The starting design was a 71-residue helical minibinder modelled against a bacterial VapC45 PIN-like domain-containing protein. Nothing was tested at the bench: the structures and all effects on binding are computational predictions.

Target sequence: MKIVIDECLPKRMTQFFKKDSAYTVPQIGLNGSKDTELLEELDKRGIDVFVTIDGNIEYQQQFINRTFGTVVIISVSNRFNDLLHLKDKILEAVDSVSHGKIEHVF

Starting binder: NQEDEEEERAARSFSALLRRAKREFKRLRREGPSREEILRRLEEMLRREGGGLPPVVVANAYRVVRIMVSQ

Predicted starting complex, target first:
Amino acid sequence: MKIVIDECLPKRMTQFFKKDSAYTVPQIGLNGSKDTELLEELDKRGIDVFVTIDGNIEYQQQFINRTFGTVVIISVSNRFNDLLHLKDKILEAVDSVSHGKIEHVF
Amino acid sequence: NQEDEEEERAARSFSALLRRAKREFKRLRREGPSREEILRRLEEMLRREGGGLPPVVVANAYRVVRIMVSQ
Repeated sequence: MKIVIDECLPKRMTQFFKKDSAYTVPQIGLNGSKDTELLEELDKRGIDVFVTIDGNIEYQQQFINRTFGTVVIISVSNRFNDLLHLKDKILEAVDSVSHGKIEHVF
Repeated sequence: NQEDEEEERAARSFSALLRRAKREFKRLRREGPSREEILRRLEEMLRREGGGLPPVVVANAYRVVRIMVSQ
């Protein structure tokens, strides 16, 4: 399973996942890419799941019909320690989300 | 530092408010009102209990409640 974690999320979140399964957007060389271009590149690379933290409905429409599933974390903080309590729910969502679909974690 | 402490307090407040909303949702779902009525009651609860909390906490709680009821 290839998991990509959005740039705004802490790099330490990769520690939630099995070794070599998860990488951040900067770790795969795509930092600074804007919305559509990032998602198109993720499609081309054949990732399985994208993990982000963003609440905007219009923004989330971009994840529909992608070749990967998307997990959206709803939190007021992106600090690792503040997201740690969601670890099990994030893992469940990553395992269950279908391509072209969004699962929300809260 | 003060910014870290403020962010931690916001996160704890959000978690606490969500726990109350989730508990109330489970209760209302068993009692049988419509999804629309459940949503109205949960949003009313957030309006009453969100006073004094940071706006971002309250806004995100409303978003969670709407998602939770729609599932």

The binder faced the target with its first and third helices. On helix 1, D4 and E7 formed salt bridges with target R79, and E7 also hydrogen-bonded to target S77 while lying near the like charge of target D82. Further along, A11 rested against target D82, F14 covered target I74 and V76, and K22 hydrogen-bonded to the backbone of target F106, close to target K89. On helix 3, V56, N60, V64 and I67 lay along the target surface formed by V76, I74, F106 and H104, and R63 hydrogen-bonded to the backbone of target G55. Each variant was built on and compared with the best design so far, called the baseline.

The first variant combined E7K with M68D, and predicted affinity fell. Binder K7 kept none of the glutamate's contacts with target S77 and R79, while position 68 went from grazing target F106 to grazing H104. The binder shifted, gaining contact around those last residues but losing the salt bridge from its D4 to target R79. Either mutation could have caused the shift, and neither was kept.

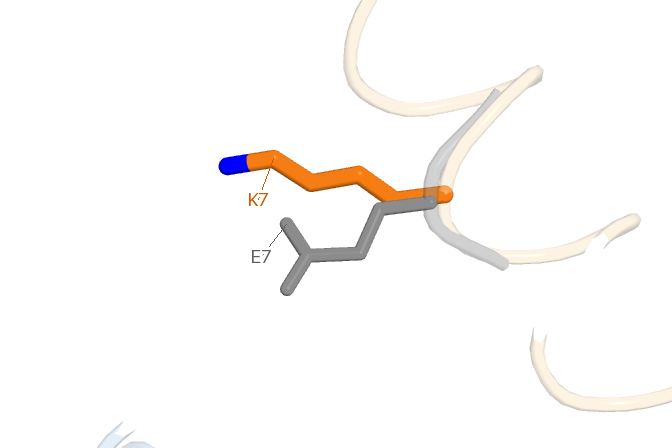
E7K is shown with the old binder laid onto the new pose, the old side chain gray and the new one orange; target residues, blue in the close-ups, are too distant to appear here. Each close-up shows one of several predicted models, with close polar atoms joined by dashes; the discussion ignores those that don't recur across predictions.

F14I with M68R was predicted to impair binding severely. The variant could not be placed reliably on the target, so its contacts were unknown. Isoleucine may have covered target I74 and V76 less well than the phenyl ring, and arginine brought a charge to a position beside target F106. The starting design remained the baseline.

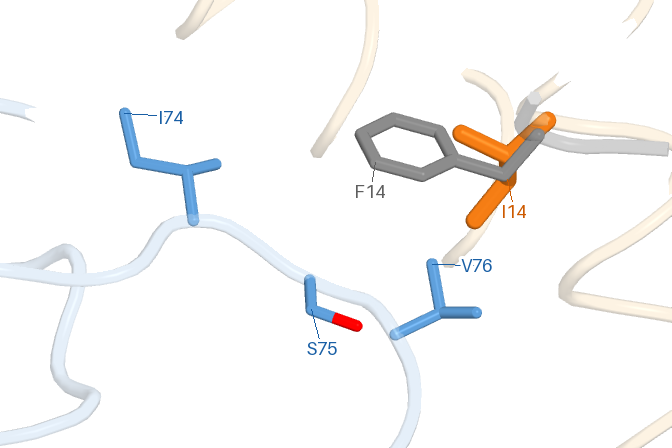
F14I is shown beside target I74, S75 and V76, with the variant laid onto the earlier pose.

With P54L and R63K, predicted affinity rose. Binder K63 preserved the hydrogen bond to the target G55 backbone, added a salt bridge to target D54 and lay against target I74. Elsewhere, binder E8 picked up a salt bridge to target R79. Position 54, in a binder loop, made no lasting contact as either proline or leucine. The lysine therefore offered the more direct explanation, although an effect through the loop could not be excluded. Both mutations entered the baseline.

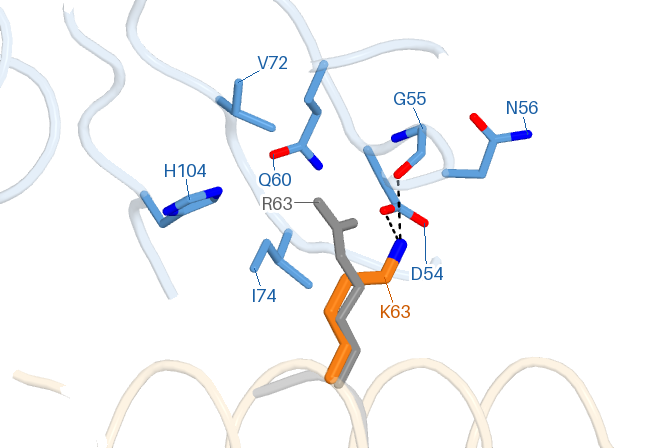
R63K is shown among target residues including D54, G55 and I74.

Predicted affinity fell when A10E was paired with N60L. On helix 3, leucine kept the asparagine's contacts with target I74 and V76 and extended to G55 and S75. Position 10 only brushed target V76 before and after, and binder E7 lost its hydrogen bond to target S77. The wider contact may not have repaid that loss, or the added charge near a nonpolar residue may have been costly. The pair was dropped.

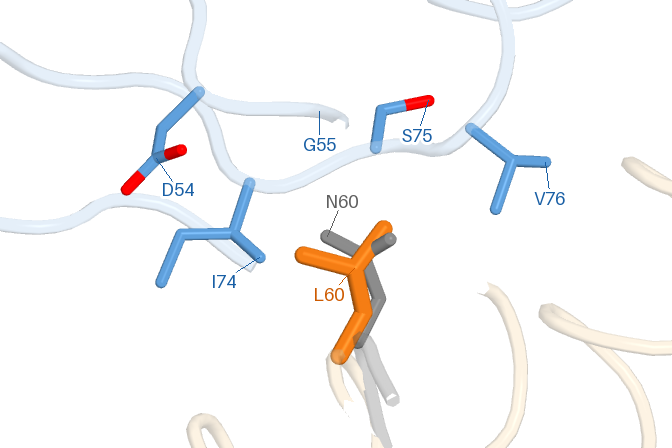
N60L is shown with target D54, G55, I74, S75 and V76.

V57L together with N60S lowered predicted affinity sharply. In the baseline, binder N60 sat against target I74 and V76, and V57 lay at the edge of V76. No dependable binding arrangement emerged for the variant. A short serine may have left a gap, or the larger leucine may have crowded the site, but their effects could not be separated.

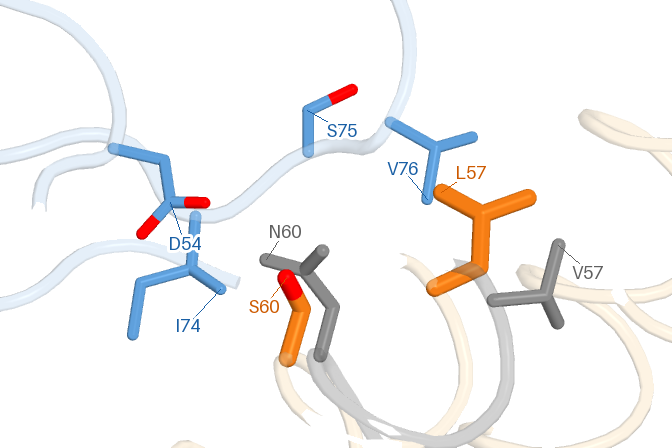
N60S and V57L are shown on the earlier design's pose, near target D54, I74, S75 and V76.

M68L alone left predicted affinity essentially unchanged. Leucine leaned on target F106 as methionine did in the baseline, and binder I67 gained contact with target I74. Either hydrophobic side chain appeared adequate at this end of helix 3, and the baseline kept M68.

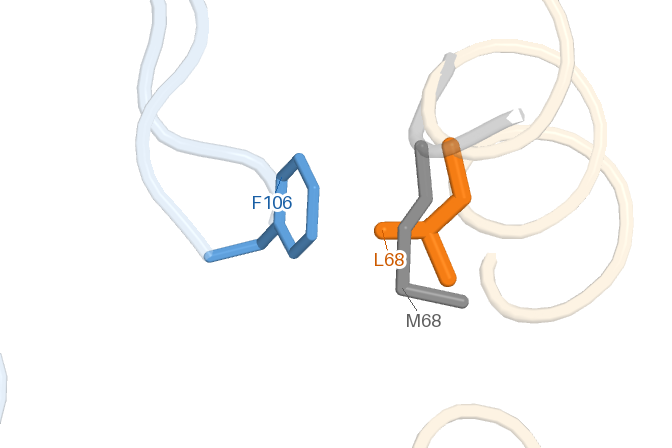
M68L is shown next to target F106.

A11V, on helix 1, was predicted to improve binding. In the baseline, alanine only skimmed target V76, S77 and D82, whereas valine sat firmly against D82. The branched side chain probably filled space that a methyl group left open. The gain came even though binder E8 lost its salt bridge to target R79 and binder F14 drew away from target I74 and S75. V11 was carried forward alongside L54 and K63.

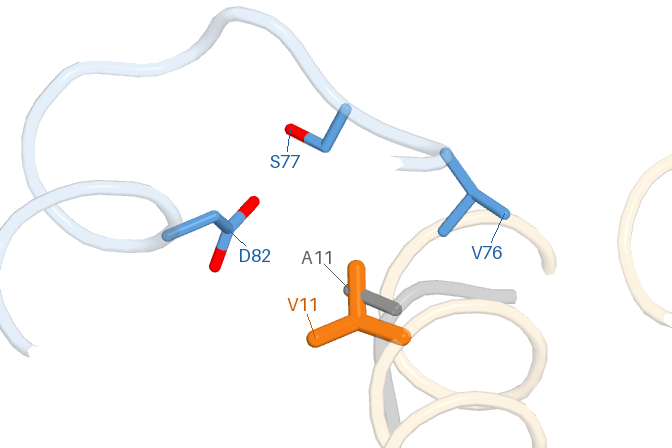
A11V is shown with target V76, S77 and D82.

Combining F14A with L18W caused a steep fall in predicted affinity. Binder F14 had rested on target V76 and binder L18 on target F106, and the variant had no trustworthy placement. An aromatic ring one helical turn along apparently could not replace the one removed, and the bulky tryptophan may have been an obstacle in itself.

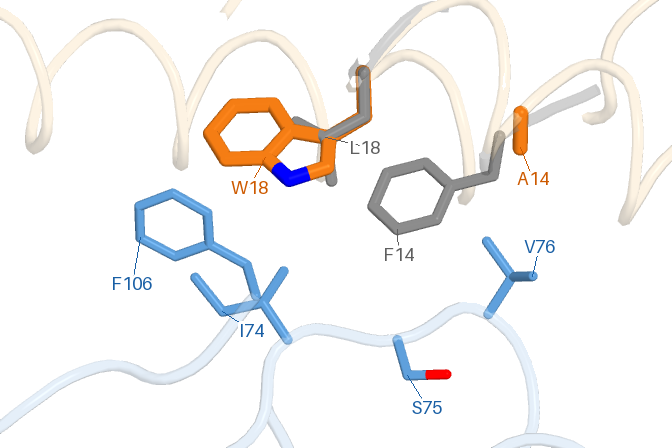
F14A and L18W are laid onto the earlier pose, with target I74, S75, V76 and F106.

The next variant, E7D with I67L, was predicted to impair binding. Aspartate kept the salt bridge to target R79 but lost the hydrogen bond to target S77, plausibly because it is a carbon shorter. Binder L67 still met target H104 and F106 and also reached I74. The lost hydrogen bond was the visible cost, though the change in branching at position 67 may have mattered too. Neither mutation was retained.

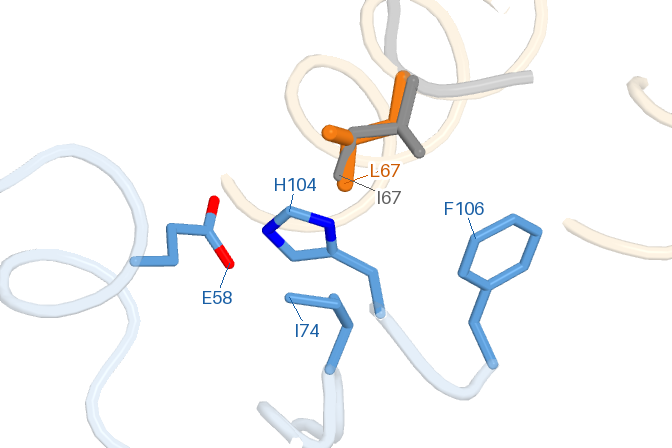
I67L is shown among target E58, I74, H104 and F106.

With F14L as the only mutation, predicted affinity fell sharply. Leucine scarcely reached target V76, on which the ring had rested, and new contacts from binder D4 to target R79 and from binder V56 to target V76 did not compensate. This variant isolated position 14 and suggested that hydrophobicity alone was insufficient there: the site seemed to need the length and flat face of phenylalanine.

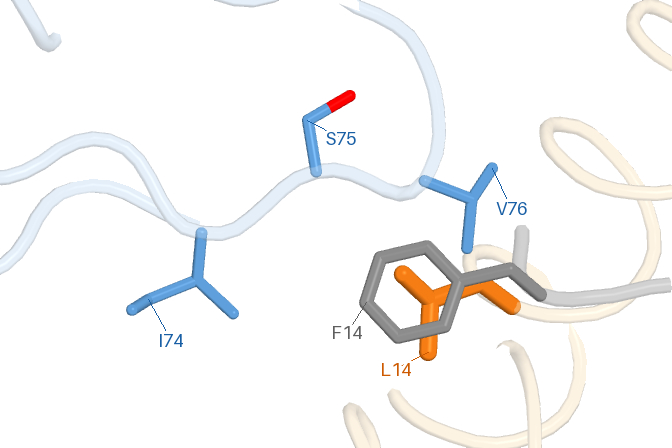
F14L is shown facing target I74, S75 and V76.

E7H plus V11G was predicted to impair binding greatly. Histidine stayed against target R79 but formed neither the salt bridge to it nor the hydrogen bond to target S77. Glycine gave up the valine's contact with target D82 and only grazed V76. Both mutations thinned the same end of the interface, and glycine may also have destabilized helix 1.

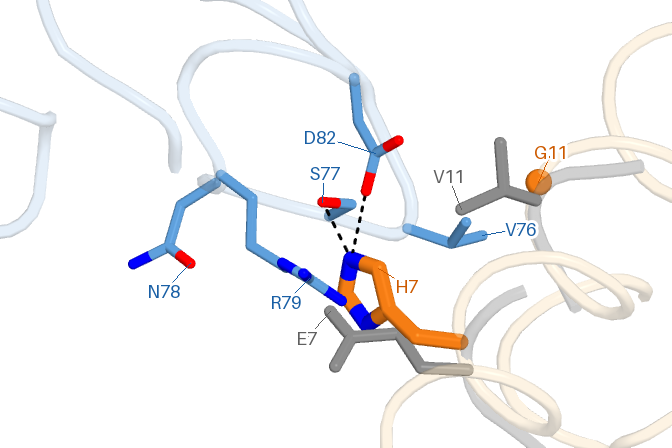
E7H and V11G are shown with target V76, S77, N78, R79 and D82.

Predicted affinity also fell steeply with F14E and I67E, and no reliable complex was obtained. The original binder side chains had covered target V76 and target H104 and F106, respectively. Burying carboxylates on this largely nonpolar surface would probably strip them of water with little in return.

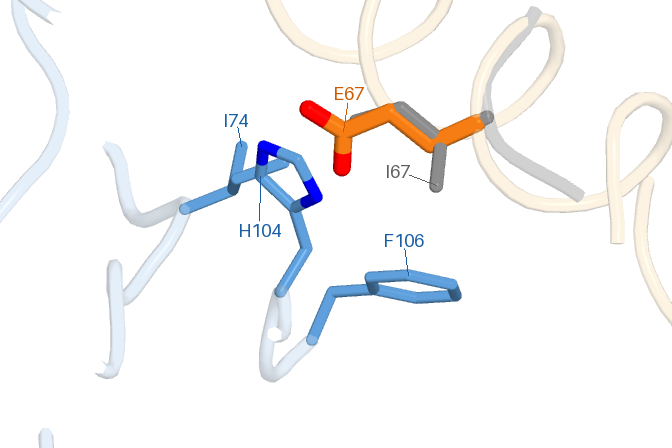
I67E is shown on the earlier design's pose, beside target I74, H104 and F106.

K22R made no appreciable difference to predicted affinity. Like lysine, arginine lay against target F106 and near the positive charge of target K89. It added a hydrogen bond to the F106 backbone that the current baseline lacked, and binder F14 regained contact with target I74. These additions brought no clear benefit, so the baseline kept K22.

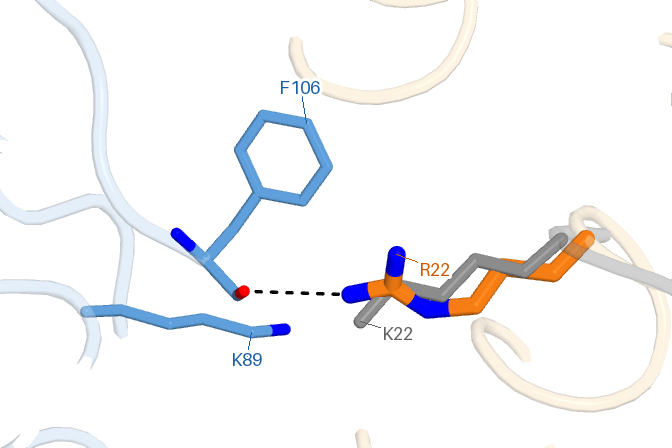
K22R is shown with target K89 and F106.

F14N with K22E produced a large fall in predicted affinity. Asparagine still touched target V76, but binder N60 lost target I74. Glutamate at position 22 removed the like-charge pairing with target K89, yet hardly reached that lysine and no longer lay on target F106. Any electrostatic relief seemed to be outweighed by poorer coverage of the nonpolar surface.

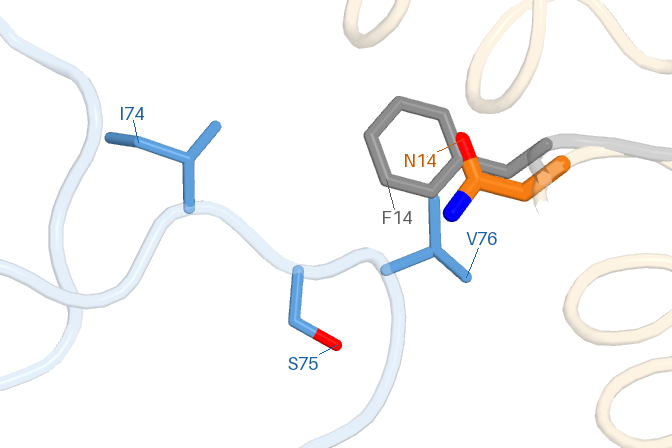
F14N is shown near target I74, S75 and V76.

A10V and L18E together were predicted to impair binding severely. Valine made fuller contact with target V76 than alanine had, but glutamate kept only a glancing contact with target F106, where leucine had been seated. Binder N60 again lost target I74. Placing a charge against the aromatic ring was the likelier cause, although neither mutation was tried alone.

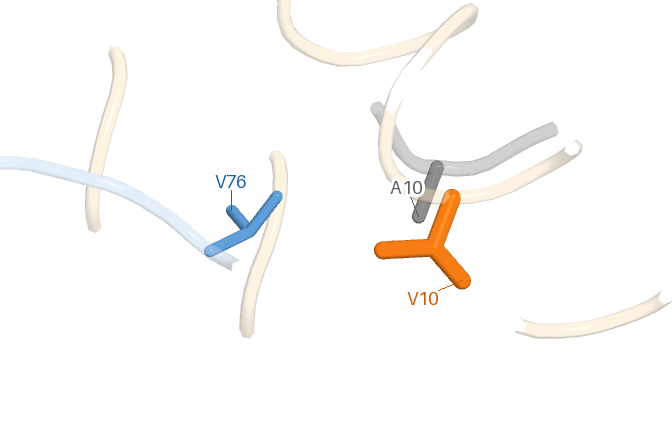
A10V is shown beside target V76.

When E7R was combined with K22R, predicted affinity rose. Binder E7 had paired with target R79 while sitting near the like charge of target D82. R7 reversed this arrangement, forming a salt bridge with D82 and lying along target S77 and R79 despite the latter's positive charge. Binder R22 again hydrogen-bonded to the target F106 backbone, and binder F14 regained target I74.

Since K22R alone had been neutral on the same baseline, E7R probably supplied the gain, by itself or in concert with R22. Lysine had made no lasting contact at position 7, which hinted that arginine's reach and shape mattered beyond its charge, though that earlier variant also carried M68D and had a different baseline. Both arginines were carried forward.

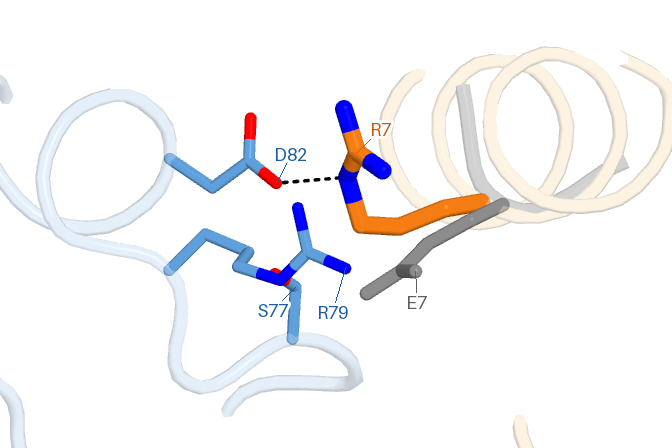
E7R is shown with target S77, R79 and D82.

R7W with V56I sent predicted affinity down sharply. Tryptophan still lay against target S77 and R79 but could not form the salt bridge to target D82. Binder position 56 remained at the fringe of target V76 with either side chain. The contacts pointed to the lost salt bridge as the main cost, although V56I was not tested separately. Both mutations were discarded.

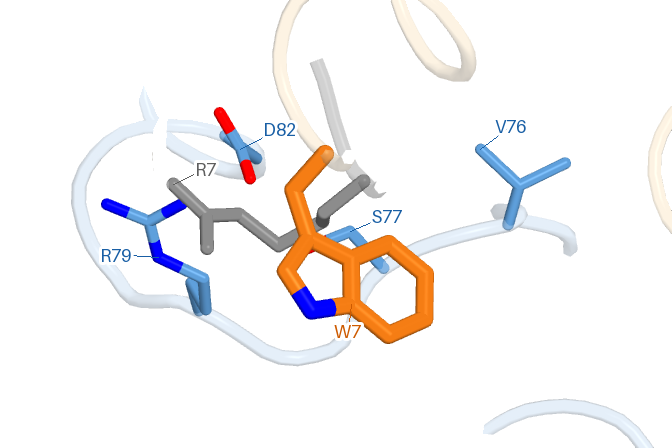
R7W is shown among target V76, S77, R79 and D82.

The best design overall carried E7R, A11V, K22R, P54L and R63K. Its predicted binding was far better than that of the starting design, and its interface was modelled with confidence.

Final binder: NQEDEERERAVRSFSALLRRARREFKRLRREGPSREEILRRLEEMLRREGGGLLPVVVANAYKVVRIMVSQ

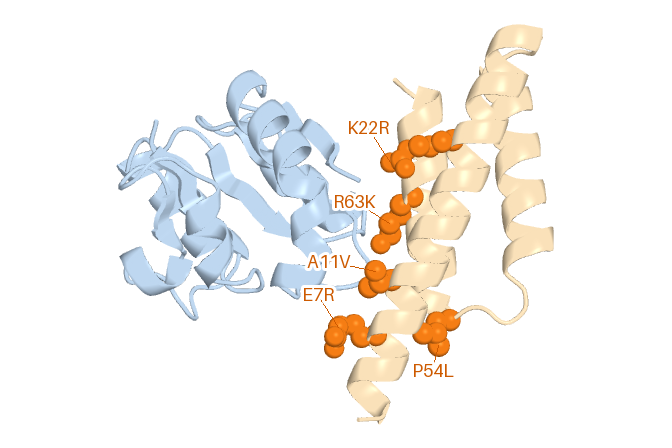
The whole final complex is shown with the target in pale blue, the binder in pale orange and the side chains that differ from the start as orange spheres.

Taken together, the predictions favored a binder that covered the target's nonpolar I74, V76 and F106 with closely fitting side chains. Phenylalanine at binder position 14 was the clearest requirement, since every variant that replaced it fared far worse, even with leucine as the sole change. On helix 3, N60 lay over target I74 and V76, while hydrophobic V64, I67 and M68 gathered around target F106, with leucine about as good at 68. Variants that replaced binder L18, N60 or I67 all lost ground, though always with a second mutation present.

Around that patch, the predictions favored arginine at binder position 7 to pair with target D82, valine at 11 to fill the space by target V76 and D82, and lysine or arginine at 22 to lie on target F106. Lysine at 63, near target G55, was favored together with L54, but its salt bridge to target D54 did not persist in the final model. The predictions argued against acidic residues facing the nonpolar patch, against shrinking positions 11, 14 or 60, and against trading the salt bridge at position 7 for aromatic bulk.